# Side-chain substitutions in a minibinder against a HigA antidote protein

The target was the HigA family addiction module antidote protein from *Sutterella*.

Target sequence: MARMFNPPHPGRMVAETLEYLGISAREFARHIGVAPSTVTRIIKEKSPITPEMAVRISAAISGPSPEAWLAMQADYDAWQAEHSIDISHITRISEPKKNHLQVAFPV

Starting binder sequence: PSSEEVFALAVAAFMPGEVHEELKEQLATLEDILANEPGLTDDDKQMLSLGIIYLKLRIENAEEQMQ

Predicted complex (target, then binder):
Amino acid sequence: MARMFNPPHPGRMVAETLEYLGISAREFARHIGVAPSTVTRIIKEKSPITPEMAVRISAAISGPSPEAWLAMQADYDAWQAEHSIDISHITRISEPKKNHLQVAFPV
Amino acid sequence: PSSEEVFALAVAAFMPGEVHEELKEQLATLEDILANEPGLTDDDKQMLSLGIIYLKLRIENAEEQMQ
Repeated sequence: MARMFNPPHPGRMVAETLEYLGISAREFARHIGVAPSTVTRIIKEKSPITPEMAVRISAAISGPSPEAWLAMQADYDAWQAEHSIDISHITRISEPKKNHLQVAFPV
Repeated sequence: PSSEEVFALAVAAFMPGEVHEELKEQLATLEDILANEPGLTDDDKQMLSLGIIYLKLRIENAEEQMQ
């Protein structure tokens, strides 16, 4: 999977999608059978899109598949983790071996 | 070629400017399809419209970081 530069939280995409459709978060929550707070936490970027929510959103809206919603979340999470976790003390694990016999086989 | 030479090209592809240009190319492609492709269903048009919206969000976020 290609690394995405500063991807938006998928909750921002949910908010834009609801605006495109002209439906409130409350009405959308009712439609997909969840509490309004479940939808608003995602839109406010306080909660991730879970697999269950990805399925519910995809069932209601012709657009991203459940896998696409989850990929959006994974892209966001990977970017956030990579730019917030201190890895300065973590070194690369060495290659299993350096085969000097391969150096002896010139091209 | 060396591993460093290979990943130097990969790193360049991840730089904000280069990622930004790829996103703009994808955006232009989806916009052209939406505008010009015959026989699109309402569901197809919605899917394209939402894809366009998502690409615009990615471009906006990339531009925000460059400032």

All structures and changes in binding described here were predicted by computation, and none was observed experimentally.

## Helix 3 and the target's N-terminal region

Trial 1 made the substitution I53V in binder helix 3 and was predicted to destabilize the complex. Ile53 had rested against target Met13, Glu16 and Tyr20, whereas valine, shorter by one carbon, no longer reached the tyrosine. The lost packing probably outweighed new contacts from binder Phe14 to target Gly63 and from binder Pro16 to target Asp75. The starting design remained the baseline, the best design so far, on which each new trial was built.

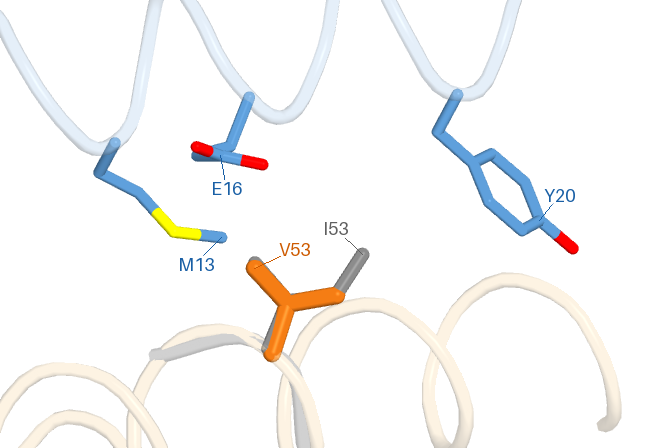
I53V beside target Met13, Glu16 and Tyr20, with the old side chain in gray, the new one in orange and target residues in blue. These views use one predicted model apiece and draw its polar contacts as dashes; the text goes by what most predictions agree on, which may be fewer bonds.

Trial 2, Q65E, left the predicted stability essentially unchanged. Near the end of helix 3, Gln65 had touched target Phe5 and Asn6. The similarly sized but charged glutamate kept only Phe5, while binder Pro16 gained a contact with target Asp75. The Asn6 contact seemed to matter little, and the substitution was not kept.

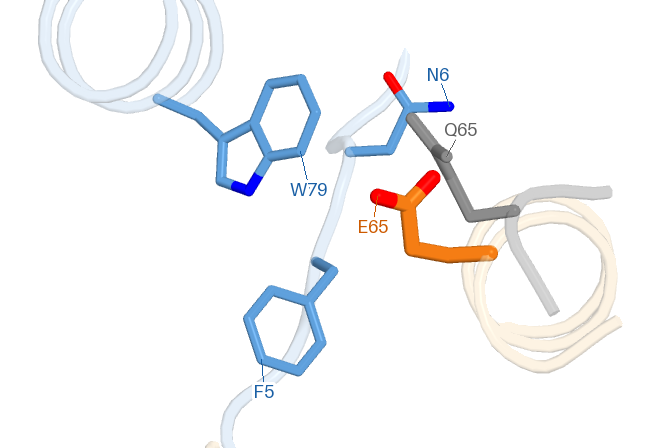
Q65E with target Phe5, Asn6 and Trp79.

In trial 3, F14Y in helix 1 and L57S in helix 3 were together predicted to destabilize the complex greatly. Binder Phe14 had lacked a consistent partner, but Leu57 had sat among target Pro8, Met13, Arg12 and Glu16. Even charged residues such as the latter two offer nonpolar stems, which a small, polar serine would cover poorly. This was a plausible cause, although the variant could not be placed reliably on the target. Both substitutions were discarded.

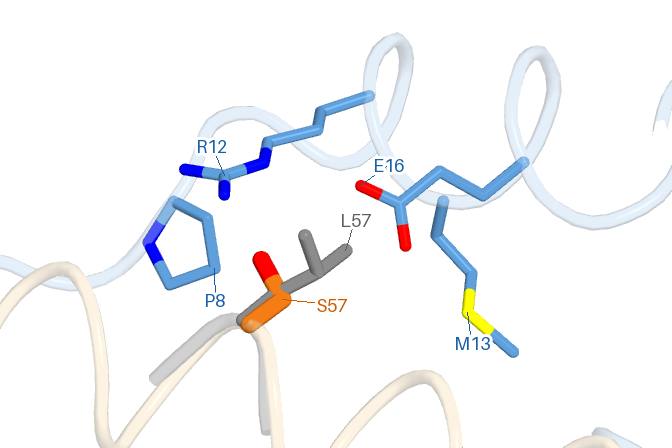
L57S with target Pro8, Arg12, Met13 and Glu16.

Trial 4 paired L57K with A62L, both in helix 3, and a large destabilization was again predicted. No dependable bound structure emerged. Lysine would bring a positive charge into the leucine's site beside target Arg12, while a leucine replacing binder Ala62, which had only grazed target Phe5, might crowd that ring. The effects could not be separated, and the baseline stood.

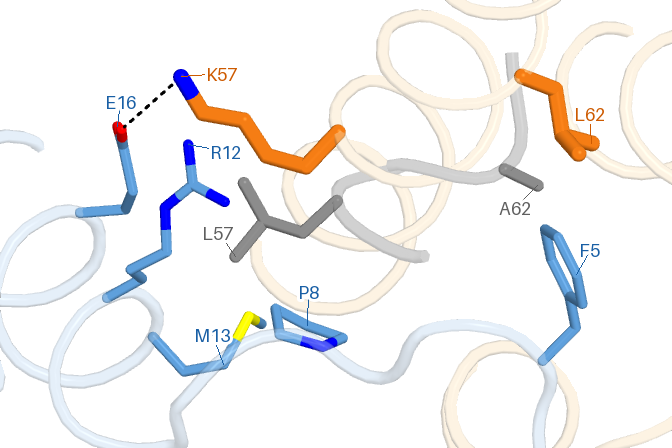
L57K and A62L with target Phe5, Pro8, Arg12, Met13 and Glu16.

## Helix 1 and the target loop from Ser62 to Ser65

Trial 5 combined F14Y with V19S, in the loop after helix 1, and was predicted to stabilize the complex. Where the phenylalanine had made no lasting contact, Tyr14 lay against target Gly63, Pro64, Ala68 and Met72, a largely nonpolar patch suited to an aromatic ring. Binder position 19 had no steady partner as either valine or serine, and binder Asn61 lost its packing against target Asn6. The contacts pointed to the tyrosine as the source of the gain, although this trial did not isolate it. Both substitutions entered the baseline.

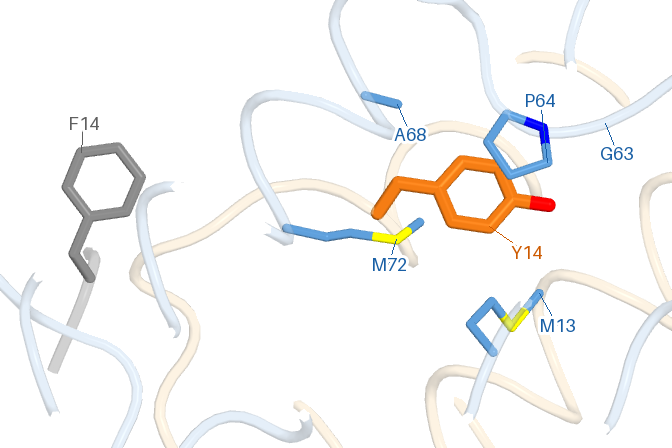
F14Y, with the old binder superimposed on the new pose, near target Met13, Gly63, Pro64, Ala68 and Met72.

For trial 6, V11E in helix 1, the prediction was a large stabilization. Val11 had made no consistent contact, but Glu11 formed hydrogen bonds with the backbone and side chain of target Ser65. Binder Met15 also settled against target Ala68. Loops often leave backbone amides available, and a carboxylate can accept hydrogen bonds from an amide and a neighboring hydroxyl at once, which probably explained the gain. Glu11 was carried forward.

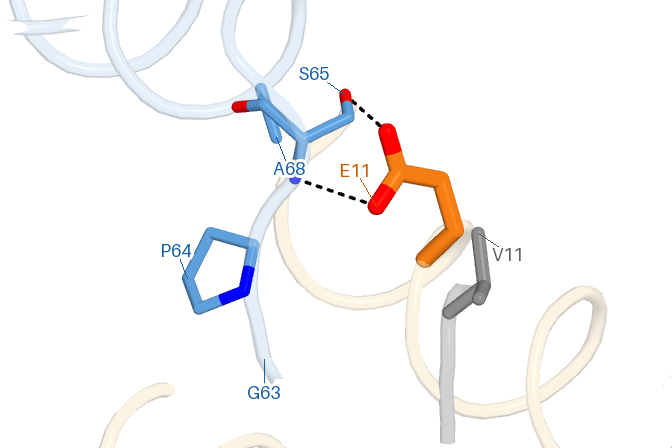
V11E with target Gly63, Pro64, Ser65 and Ala68.

Trial 7 introduced S19T and D43R, with no appreciable effect on predicted stability. In the binder loop, Thr19 merely brushed target Ala2 and Met4. In helix 3, Arg43 touched and hydrogen-bonded to target Ser62, as Asp43 had. A neutral serine can partner either charge, which may explain why the reversal was tolerated. Neither substitution was retained.

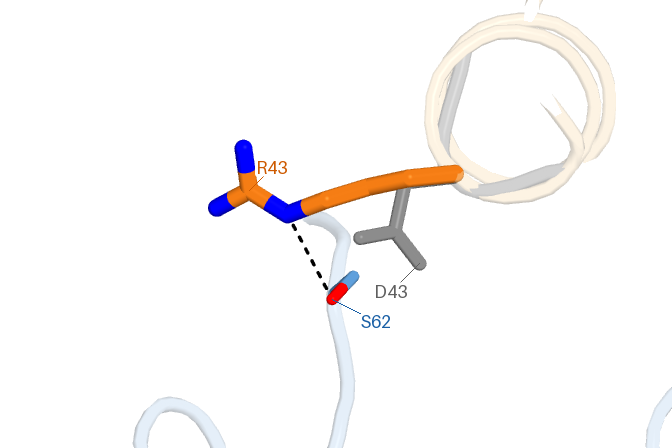
D43R with target Ser62.

## The binding faces of helices 1 and 3

Trial 8, E11G with R58D, was predicted to destabilize the complex severely and was rejected. The variant had no reliable bound position, so only the old contacts offered clues. Glycine removed the side chain that had bonded to target Ser65, and it also tends to loosen helices. In helix 3, a short acid replaced Arg58, whose long side chain had lain against target Met4 and Pro8. Either change, or both, could have been responsible.

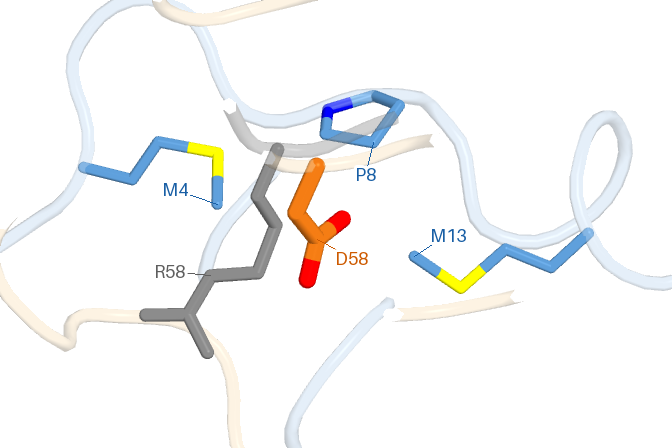
R58D with target Met4, Pro8 and Met13.

In trial 9, Y54V in helix 3 was predicted neither to stabilize nor to destabilize the complex. Valine kept the tyrosine's contacts with target Met13 and Met72 but lost Pro8. Binder Tyr14 exchanged target Ala68 and Met72 for Gly63, binder Pro16 reached target Ala71, and binder Asp43 lost its hydrogen bond to target Ser62. The contacts did not make clear why so much rearrangement cost so little. Tyr54 stayed.

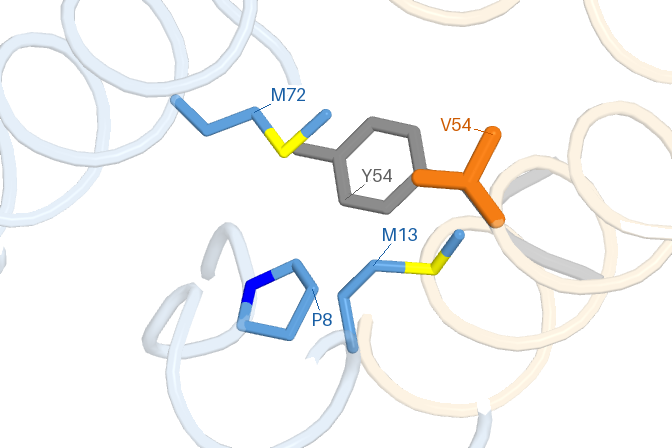
Y54V with target Pro8, Met13 and Met72.

Trial 10 shortened an acidic side chain in helix 3 through E60D, and predicted stability held level. Glu60 had formed a salt bridge with target Arg12, while aspartate found no regular partner. Surface salt bridges often contribute little because water solvates the separated charges well, and that may have applied here. The baseline kept Glu60.

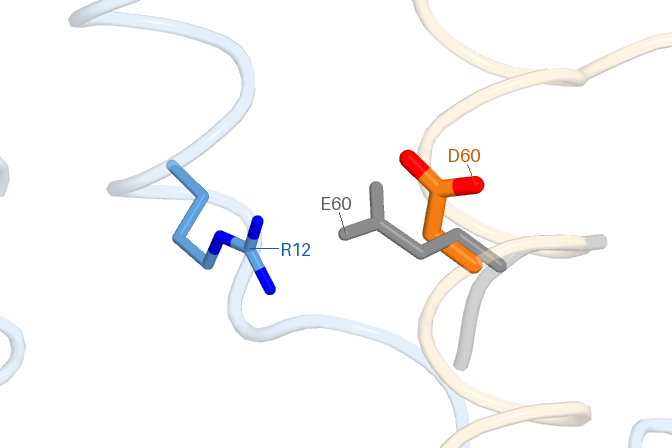
E60D with target Arg12.

Trial 11 joined Y14L to N61G and was predicted to destabilize the complex strongly. Leu14 still met target Ala68 and Met72 but missed Pro64. In helix 3, Gly61 only skimmed target Phe5 and Asn6, lacking the asparagine's hydrogen bond to the Asn6 backbone. Binder Glu11 also lost its bond to the backbone of target Ser65, and binder Pro16 and Asp43 lost packing against target Asp75 and Ser62, respectively. These scattered losses suggested a general loosening that could not be assigned to either substitution alone, and both were dropped.

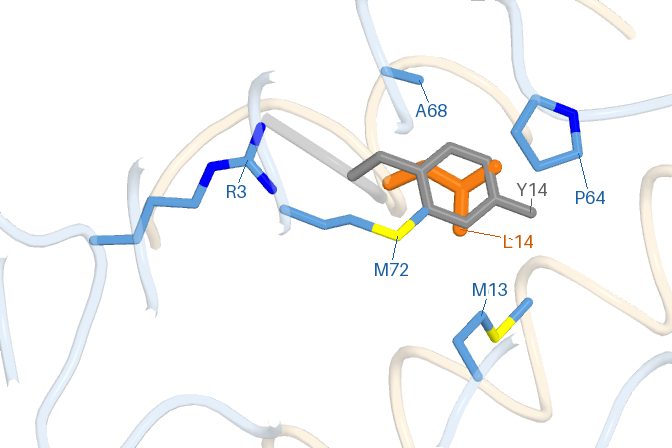
Y14L with target Arg3, Met13, Pro64, Ala68 and Met72.

## Helix 2 and the polar contacts of helix 3

The substitution in trial 12, H20Y in helix 2, was predicted to stabilize the complex. Binder His20 had not engaged the target steadily, but the larger tyrosine reached target Phe5. Binder Gln65 meanwhile traded its packing against target Asn6 for hydrogen bonds to the backbone of target Met4 and Asn6. Aromatic packing and backbone bonding probably combined to hold the target's N-terminal segment. The substitution became part of the baseline.

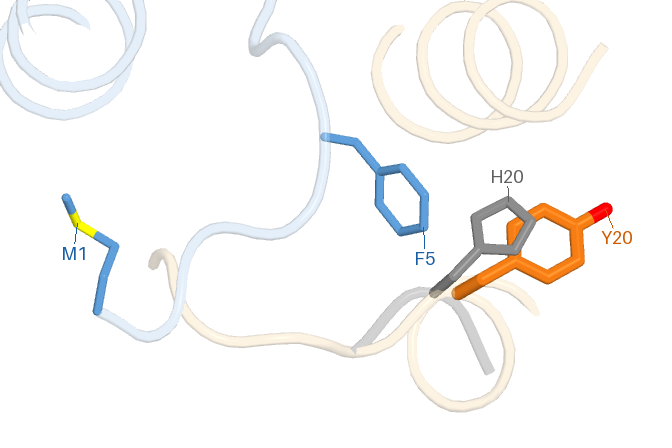
H20Y with target Met1 and Phe5.

Trial 13, E60S, was neutral in its predicted effect. Serine gave up the salt bridge to target Arg12, while binder Arg58 gained one with target Asp75 and touched target Pro7. That may have compensated, but together with E60D the result suggested that the Arg12 bridge was dispensable. The baseline did not change.

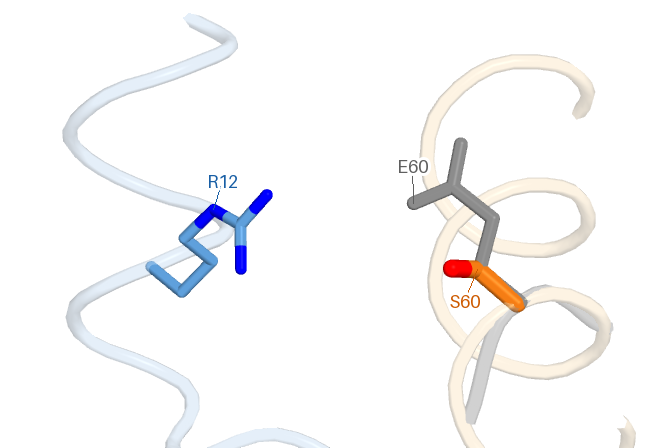
E60S with target Arg12.

With M47Q in trial 14, the complex was predicted to be about as stable as before. Met47, in helix 3, had leaned on target Ser62. Glutamine hydrogen-bonded to that serine and touched target Gly63, while binder Asp43 lost its packing against Ser62. A polar contact apparently replaced a nonpolar one at equal value, and Met47 was left in place.

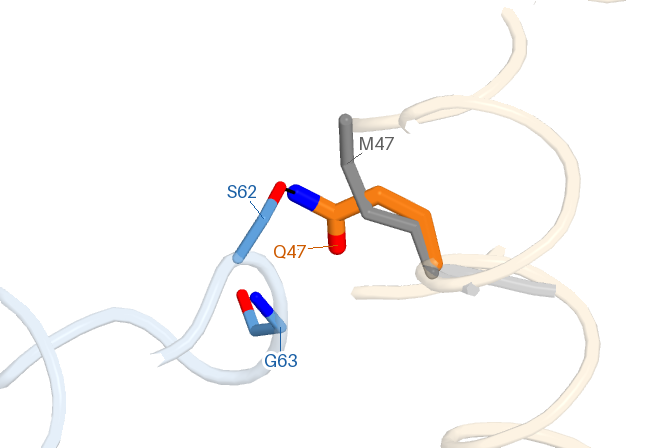
M47Q with target Ser62 and Gly63.

## The nonpolar surface around target Met13 and Met72

Trial 15 made K45F and Y54M in helix 3, with little change in predicted stability. Binder position 45 hardly reached target Tyr20 with either side chain, and flexible Met54 reproduced the tyrosine's contacts with target Pro8, Met13 and Met72. Binder Leu57 lost target Pro8, while binder Tyr14 and Pro16 gained target Gly63 and Ala71, respectively. As in trial 9, position 54 seemed not to need a ring. Neither substitution was adopted.

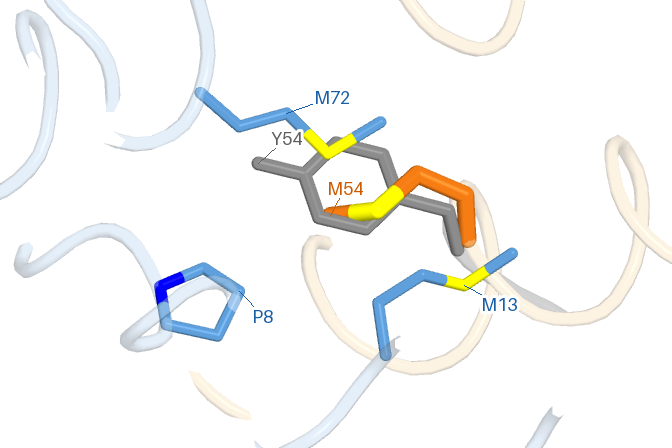
Y54M with target Pro8, Met13 and Met72.

Trial 16 restored a starting residue through Y14F and was predicted to destabilize the complex. Phenylalanine kept target Pro64, Ala68 and Met72 and even added Gly63, which binder Met47 also reached. However, binder Asp43 let go of target Ser62, and binder Tyr54 lost target Pro8. This single substitution isolated the value of the tyrosine hydroxyl. Since that group had shown no hydrogen bond to the target, it may have acted indirectly on how the binder was seated. Tyr14 was retained.

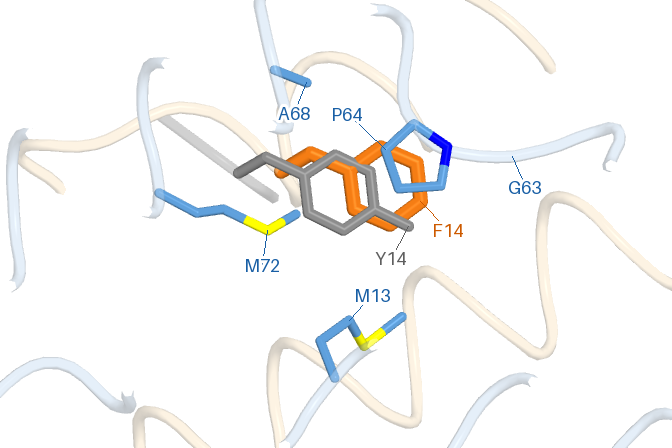
Y14F with target Met13, Gly63, Pro64, Ala68 and Met72.

In trial 17, L50F and R58E in helix 3 gave a predicted destabilization. Phe50 preserved the leucine's contacts with target Met13, Thr17 and Tyr20 and extended to Leu21, Ile61 and Ser62. Glu58 still touched target Pro8 but brought a negative charge close to target Asp75, and binder Met15 lost target Ala71. Repulsion was a plausible cause, consistent with trial 8, although crowding by the phenylalanine could not be excluded. The pair was set aside.

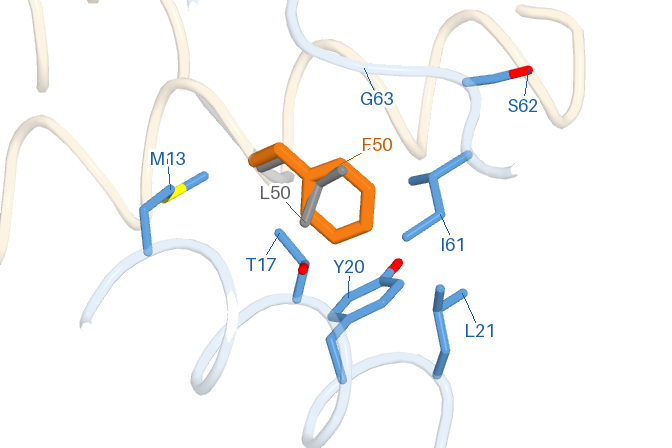
L50F with target Met13, Thr17, Tyr20, Leu21, Ile61 and Ser62.

Trial 18, L57F, was predicted to destabilize the complex. The ring kept the leucine's contacts with target Arg12, Met13 and Glu16 but lost Pro8, and neighboring binder Ile53 parted from target Met13. Because phenylalanine is also hydrophobic, the site appeared to select for shape as well as nonpolar character. Leu57 remained.

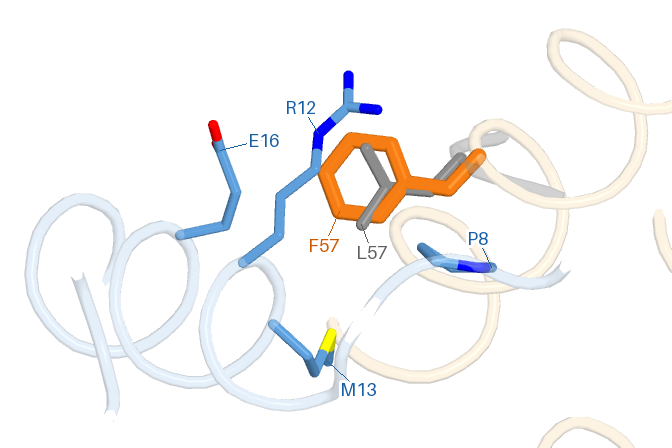
L57F with target Pro8, Arg12, Met13 and Glu16.

## The interface as a whole

The best design was the baseline established in trial 12, carrying V11E, F14Y, V19S and H20Y. Its interface was modelled with confidence, and its complex was predicted to be far more stable than that of the starting binder.

Final binder sequence: PSSEEVFALAEAAYMPGESYEELKEQLATLEDILANEPGLTDDDKQMLSLGIIYLKLRIENAEEQMQ

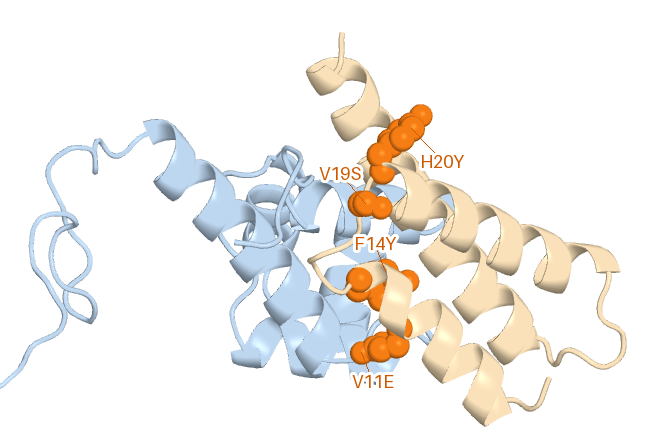
The whole final complex, with the target in pale blue, the binder in pale orange and side chains that differ from the start as orange spheres.

The predictions favored a nonpolar stripe along binder helix 3, facing the target surface around Pro8, Met13 and Tyr20. Within that stripe, isoleucine was preferred to valine at position 53 and leucine to phenylalanine at 57, while 54 accepted tyrosine, valine or, in a paired trial, methionine. Around the stripe, they favored a glutamate at binder position 11 to bond with target Ser65, a tyrosine at 14 to cover target Pro64, Ala68 and Met72, and a tyrosine at 20 to meet target Phe5. Binder positions 43, 47 and 60 tolerated the alternatives tried.

The predictions argued against shortening binder Ile53, enlarging Leu57 or removing the hydroxyl of Tyr14. On the less certain evidence of paired substitutions, they also disfavored a polar or charged residue at binder position 57, glycine at the hydrogen-bonding positions 11 and 61, and an acid at 58, near target Asp75.